# Nanobody substitutions against a TetR-like C-terminal domain

A surface of helices and loops that mixes aromatic and charged side chains poses a chemical problem: a binder must cover nonpolar groups without stranding polar ones. The target here is a TetR-like C-terminal domain-containing protein from Catenibacterium sp. All structures and binding effects below are computed, not measured.

Target sequence: MNEFDEDMSIDFKSSLTQTLNSLKKYETFVEQACLIDGQNSLKEHMLYHCIAFDLKWHEHCIGEPLSKELKFATLYHTNASHSMVLQWILDGMKEPIDELVDNINHMRYLGLKDLLKDHSPYR

Starting nanobody: EVQLVESGGGLVQAGGSLRLSCAASGSTVSNNPMGWYRQAPGKQRVVVASIFSSGKTRYSNSVKGRFTISRDNAKNTVYLQMNSLKPEDTAVYYCWLFRGFFRDYWGQGTQVTVSS

Structure prediction before any mutation:
């Protein structure tokens, strides 16, 4: 049983799934709040929290402070994932959550495998 | 409300050992990724040891072979066993618990001082 390789991916996927389910539970409020632009908007707040999380998450996975290159790659993928979630919200949350989560995880796998190597939480 | 309380810090001679404890309330330690971070004077807080929901662990190179992270589900507590301590291990040690993208928690920190 290859639990160690899958466990880190399970942590990311289940966390994102739980987050998206929470957004869907409050669908009407979340959709209306994400139409608001500007400082202190919900979507800006979400982005900053996702950045903080992803930086800690990658450091947690590799067990070392992130290099400049890995910080940049982390921020790059955080912004991309955030934009895809925002699009999903504004489109009425129609795409199944499991498919969105799997697509985000796969894009991070492809984009980060050479930087994270054996420490990658994406499979 | 999730709360994390660290204990077990103190002053120790180089080569000595300490065990840090992080008692959690409001969430279980067995279902959440957790870790120990440290912040030396004038430095940024950096990861020391990680434990994942599965029990898989990771260690920074500076502590690998000397420190061990573990958890006791019955006591809802995560530990950091620190052996062969060095002056460069001197720092405030923080427990971290991940509960979701918007929900992570830190303890108050416990001071570890290693004298030569």

Numbering is sequential along each chain, not by an antibody scheme. Substituted residues belong to the nanobody, and their contact partners to the target. Each variant derives from, and is compared with, the incumbent, the best design so far.

## 1. D104E

CDR3 Asp104 has no assignable contacts, because the starting nanobody cannot be placed reliably. D104E is predicted to improve binding greatly and becomes the incumbent. Glu104 forms a salt bridge with target Lys56, probably helped by the reach of its extra methylene.

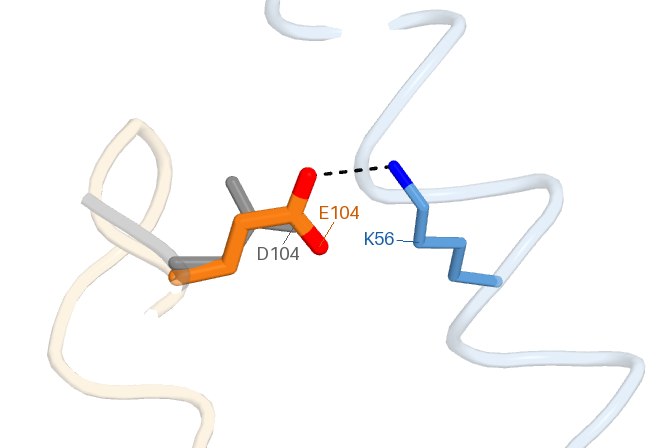
D104E beside target Lys56, with the old side chain gray, the new one orange and target residues blue. Each close-up shows one of several predicted models, with close polar atoms joined by dashes; the text goes by what most predictions agree on, which may be fewer bonds.

## 2. G55D, G100R, R103T

CDR2 Gly55 has no stable partner, CDR3 Gly100 grazes Ser15, Gln18, Thr19 and Phe53, and Arg103 hydrogen-bonds to Gln18. Together, the substitutions are predicted to impair binding severely. No reliable pose remains. Arginine may crowd position 100, but its effect is not isolated.

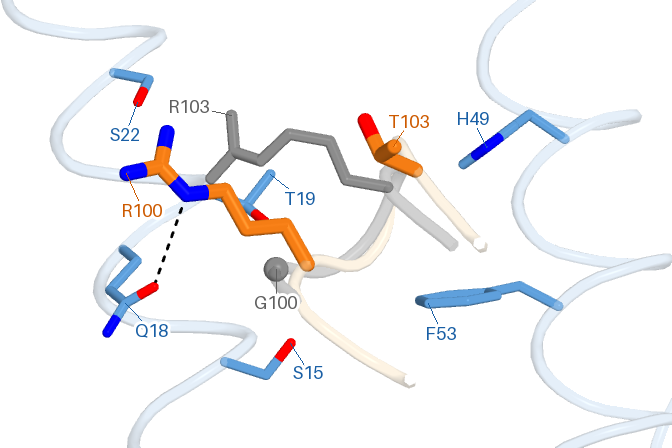
G100R and R103T near target Ser15, Gln18, Thr19 and Phe53.

## 3. F98E, G100R, F101Y

In CDR3, Phe98 rests against target Phe53, Lys56 and Trp57, and Gly100 skims the surface. Phe101 lies among Phe12, Ser15, Leu16, Thr19, Cys50 and Phe53. This combination is predicted to impair binding sharply. Placement becomes uncertain, perhaps because of a carboxylate among aromatic rings, a bulky Arg100, or both.

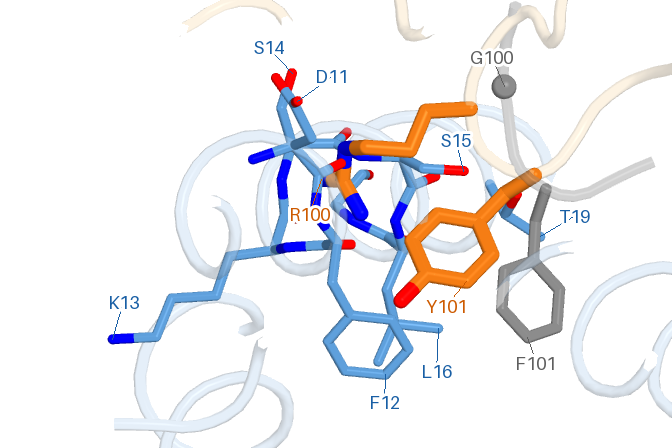
F101Y and G100R, overlaid on the earlier pose, near target Phe12, Ser15, Leu16 and Thr19.

## 4. F101L

Phe101 occupies the largely nonpolar pocket around Phe12 and Phe53, with a backbone hydrogen bond to Thr19. Leucine alone is predicted to impair binding greatly. The pose becomes unreliable, suggesting that a smaller, branched side chain cannot replace the ring's broad contact.

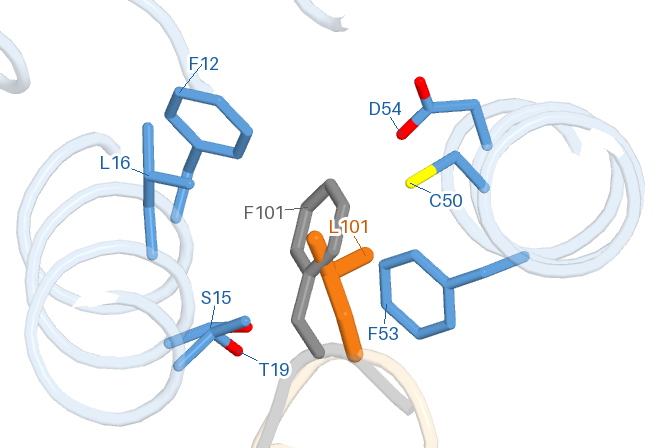
F101L among target Phe12, Leu16, Cys50 and Phe53.

## 5. S54A, F101T, E104H

CDR2 Ser54 touches Glu6, Phe101 sits in its pocket, and Glu104 pairs with target Lys56. The variant is predicted to impair binding severely. It has no dependable pose, and either the missing ring or the missing negative charge could contribute.

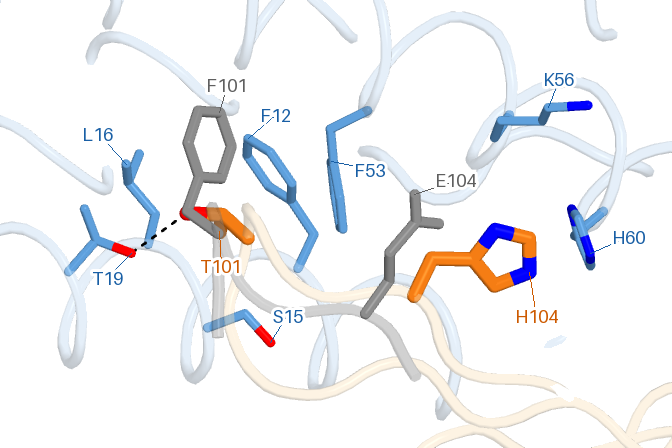
F101T and E104H near target Phe12, Phe53 and Lys56.

## 6. R58I, R99Q, F101Y

CDR2 Arg58 contacts Met8 and Cys61, hydrogen-bonding to the latter's backbone. CDR3 Arg99 brushes Gln18, and Phe101 holds the pocket. These substitutions are predicted to improve binding, and all enter the incumbent.

Tyr101 keeps contact with Phe12, Cys50 and Phe53 and adds hydrogen bonds to Asp54 and Arg108, so its hydroxyl plausibly satisfies the pocket's polar edge. Ile58 meets His119, while Gln99 still brushes Gln18. Nanobody Met34 and Val47 gain backbone hydrogen bonds to His60 and Glu59, respectively, as nanobody Tyr37 loses contact with both. This variant cannot apportion the credit.

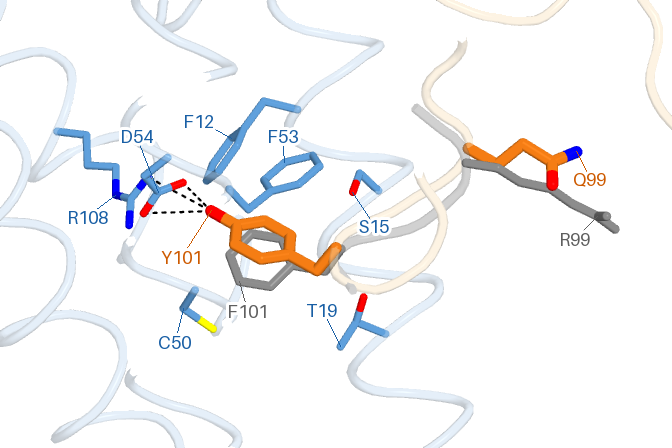
F101Y and R99Q with target Phe12, Phe53, Asp54 and Arg108.

## 7. I51L

CDR2 Ile51 makes only glancing contact with His60. Leucine is predicted to leave binding essentially unchanged, and the incumbent stays. Leu51 is equally peripheral, which probably explains why the isomers behave alike.

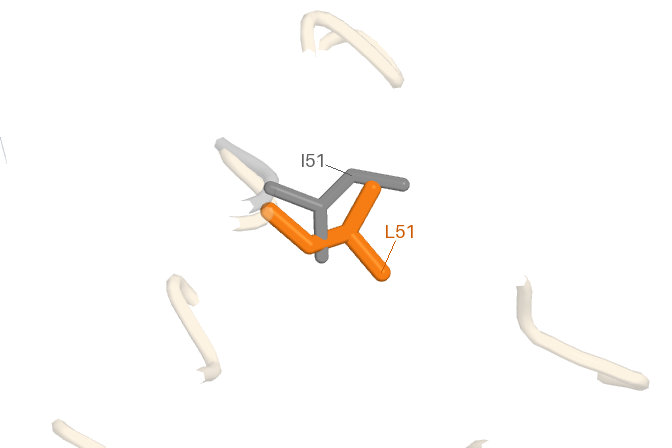
I51L, with no target residue close enough to draw.

## 8. Y101F

Tyr101 combines ring contacts with hydrogen bonds to Asp54 and Arg108. Removing its hydroxyl is predicted to impair binding. Phe101 shifts to Gln18, Thr19 and Ser22, while nanobody Phe102 meets Phe53. This isolated reversal suggests that the hydroxyl helps seat the ring in this background.

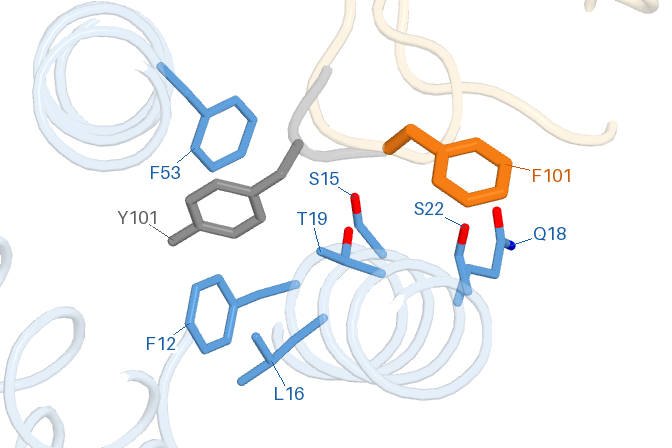
Y101F near target Gln18, Thr19, Ser22 and Phe53.

## 9. S50D

CDR2 Ser50 lies against His60, hydrogen-bonding to both its side chain and backbone. Aspartate is predicted to impair binding drastically. No credible pose survives, plausibly because a carboxylate is larger, costly to bury and unable to donate hydrogen bonds as serine does.

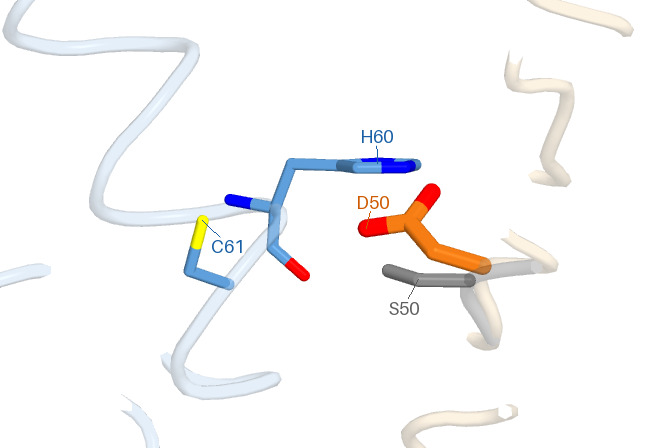
S50D, overlaid on the earlier pose, beside target His60 and Cys61.

## 10. S50T, F98V, Y101T

Ser50 engages His60, Phe98 contacts Ser15, Phe53 and Trp57, and Tyr101 reaches Asp54. Changing them together is predicted to impair binding greatly. The nanobody cannot be placed reliably. Lost aromatic surface is a likely cause, although threonine's methyl could also crowd His60.

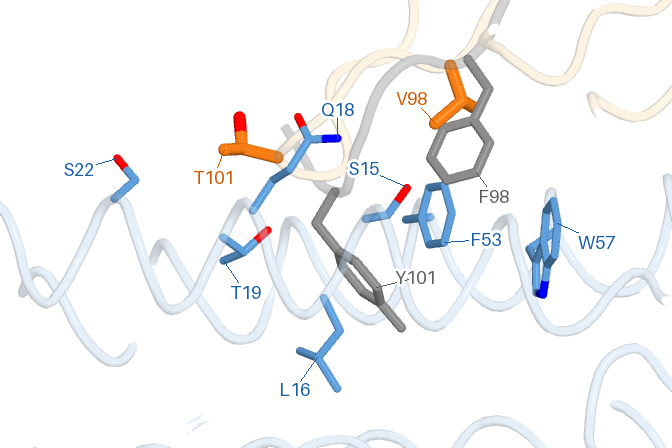
Y101T and F98V near target Ser15, Thr19, Phe53 and Trp57.

## 11. Y59L, E104W

CDR2 Tyr59 lightly touches Gly63, and Glu104 bridges to target Lys56. The pair is predicted to impair binding sharply. The pose is unresolved. Tryptophan cannot form the salt bridge, a plausible cost, but Y59L may also contribute.

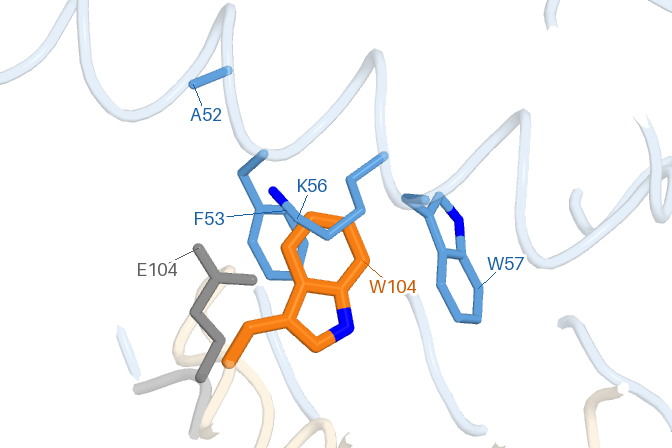
E104W, overlaid on the earlier pose, near target Phe53, Lys56 and Trp57.

## 12. F52L, G100A

CDR2 Phe52 nestles among Met8, Trp57, His60 and Cys61, while Gly100 grazes Ser15, Gln18 and Phe53. These substitutions are predicted to impair binding severely. Leu52 retains only Met8, and nanobody Met34 loses its hydrogen bond to His60. Ala100 remains marginal, making the lost ring the likelier cause.

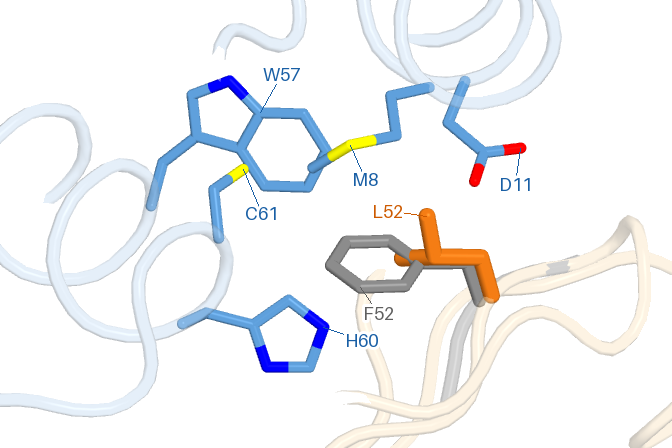
F52L among target Met8, Trp57, His60 and Cys61.

## 13. K56A, Y101L, R103Y

Nanobody Lys56 in CDR2 contacts Met8, Tyr101 spans its pocket, and Arg103 brushes Gln18. The set is predicted to impair binding greatly. Leu101 touches Leu16, Thr19 and Phe53 but misses Phe12, Cys50, Asp54 and Arg108, consistent with insufficient reach. Ala56 only grazes Glu6, and Tyr103 has no stable partner, so the cost may be shared.

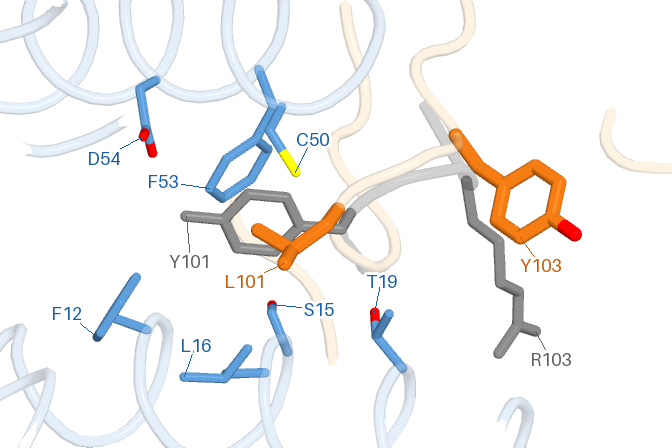
Y101L and R103Y with target Leu16, Thr19, Phe53 and Asp54.

## 14. I51Y, S54P, Y101W

Ile51 skims His60, Ser54 skims Asp7, and Tyr101 sits against Phe12 and Phe53. This variant is predicted to impair binding drastically. No trustworthy pose emerges. Tryptophan may overfill the pocket, or the other substitutions may distort CDR2.

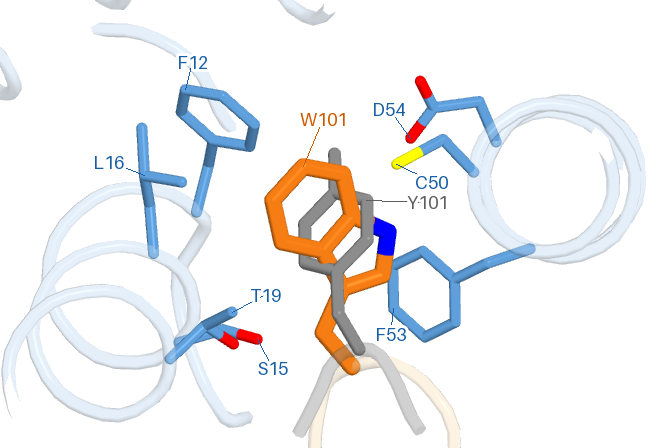
Y101W among target Phe12, Cys50, Phe53 and Asp54.

## 15. F52N

Phe52 covers the patch formed by Met8, Trp57, His60 and Cys61. Asparagine alone is predicted to impair binding severely. Like leucine, it keeps only Met8, and the bond from nanobody Met34 to His60 again disappears. That a polar and a nonpolar replacement lose the same contacts suggests that ring size and shape matter.

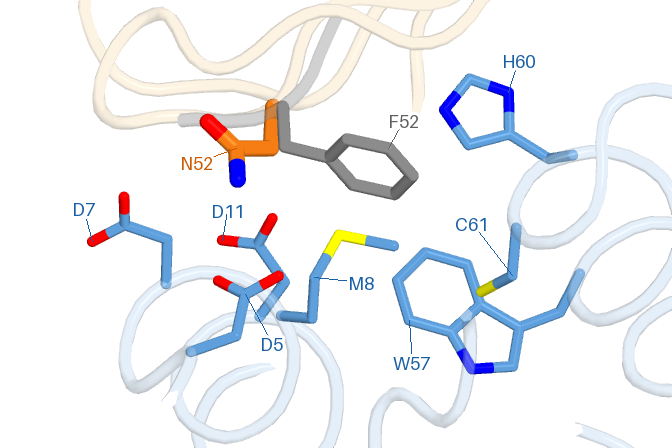
F52N near target Met8, Trp57, His60 and Cys61.

## 16. F52L, S54E, I58T

Phe52 adjoins Trp57 and His60, Ser54 brushes Asp7, and Ile58 contacts His119. The combined change is predicted to impair binding sharply. Placement is unreliable. Beyond the missing ring, Glu54 may be repelled by the target's Glu6 and Asp7.

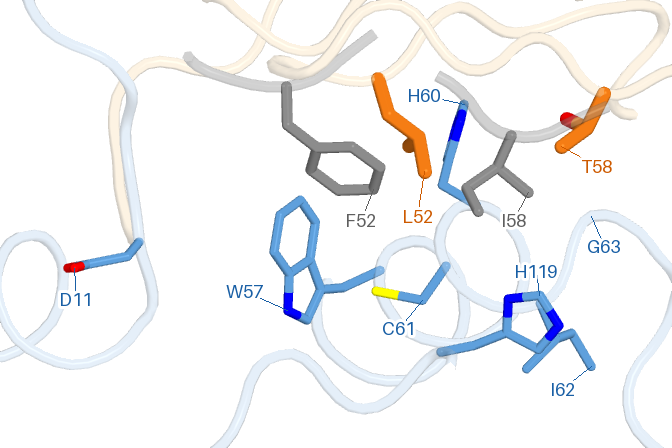
F52L and I58T near target Trp57, His60, Cys61 and His119.

## 17. G100S, R103S

Gly100 and Arg103 both lightly touch Gln18, and Gly100 also grazes Ser15 and Phe53. The two serines are predicted to improve binding and join the incumbent. Ser100 settles against Gln18, nanobody Gln99 gains a backbone hydrogen bond to that residue, and Ser103 has no stable contact. The loop may fit the helix more closely, though neither substitution is isolated.

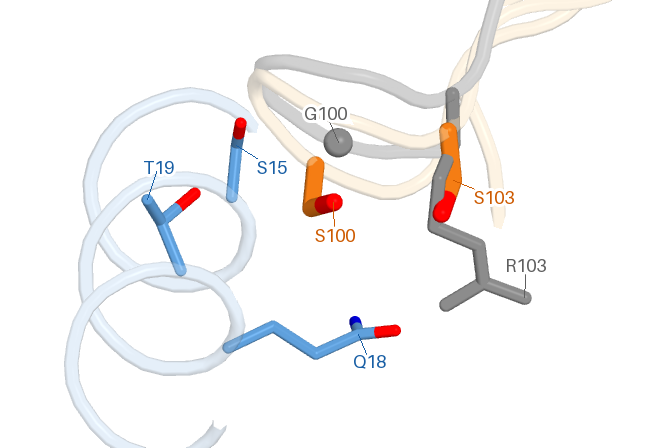
G100S and R103S near target Ser15, Gln18 and Thr19.

## 18. P33L, Y101V

CDR1 Pro33 contacts Asp11, while Tyr101 fills its pocket and hydrogen-bonds to Asp54. This pair is predicted to impair binding. Val101 keeps Thr19, Cys50 and Phe53 but loses Phe12 and Asp54, and nanobody Met34 and Val47 lose their backbone hydrogen bonds. Leu33 adds contacts with Trp57 and His60, which may partly offset the missing ring.

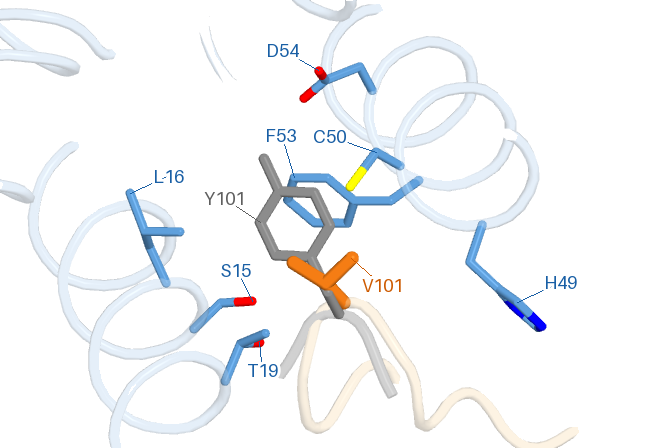
Y101V near target Thr19, Cys50, Phe53 and Asp54.

## 19. K56G, Q99K, S103N

Nanobody Lys56 lies against Asp7, Gln99 hydrogen-bonds to Gln18 through its backbone, and Ser103 has no stable partner. The variant is predicted to impair binding. Lys99 preserves the backbone bond, Asn103 stays unengaged, and Gly56 only grazes Phe4. Losing a positive charge near Asp7 is a plausible but untested cause.

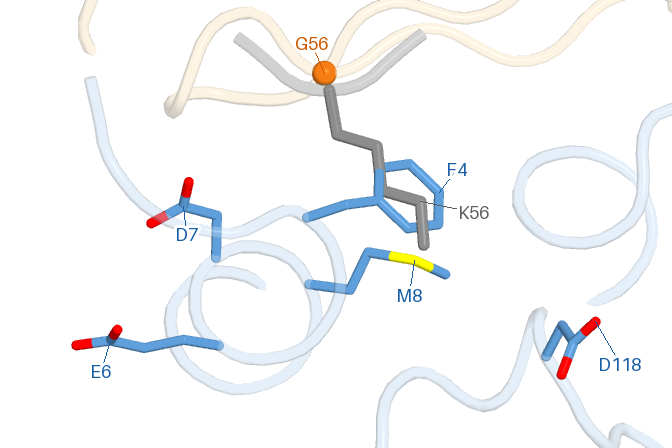
K56G near target Phe4, Glu6, Asp7 and Met8.

## What the target favors

Variant 17 is the best overall, carrying R58I, R99Q, G100S, F101Y, R103S and D104E. It has a confidently modelled interface and is predicted to improve binding greatly over the start.

Final nanobody: EVQLVESGGGLVQAGGSLRLSCAASGSTVSNNPMGWYRQAPGKQRVVVASIFSSGKTIYSNSVKGRFTISRDNAKNTVYLQMNSLKPEDTAVYYCWLFQSYFSEYWGQGTQVTVSS

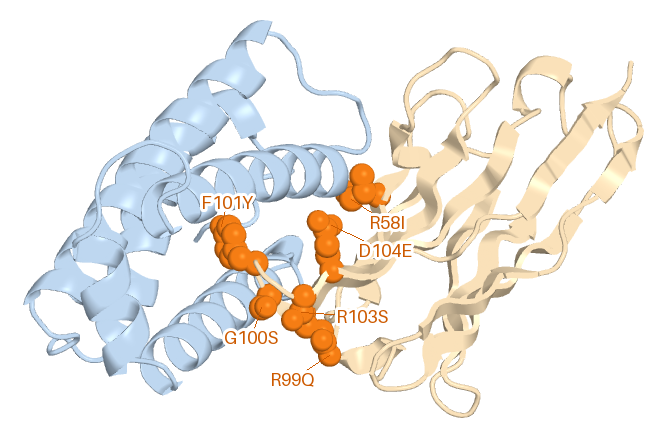
The final complex, with the target pale blue, the nanobody pale orange and side chains that differ from the start as orange spheres.

The predictions favor aromatic rings on the target's nonpolar patches. Nanobody Tyr101 suits the Phe12, Cys50 and Phe53 pocket, where it also hydrogen-bonds to Asp54, and nanobody Phe52 suits the patch around Trp57 and His60. Nanobody Phe98 covers target Phe53 and Trp57, although it is never varied alone.

Around these rings, the predictions favor a small hydroxyl at nanobody position 50 for target His60 and, less certainly, serine at 100 beside target Gln18. Glutamate is preferred to aspartate at 104, although its salt bridge to target Lys56 is not evident in the final model. Position 51 tolerates leucine.

The predictions argue against removing the rings at nanobody positions 52 and 101 or placing a carboxylate at 50. Arginine at 100 and loss of the acid at 104 also look unfavorable, but only on evidence from combined substitutions.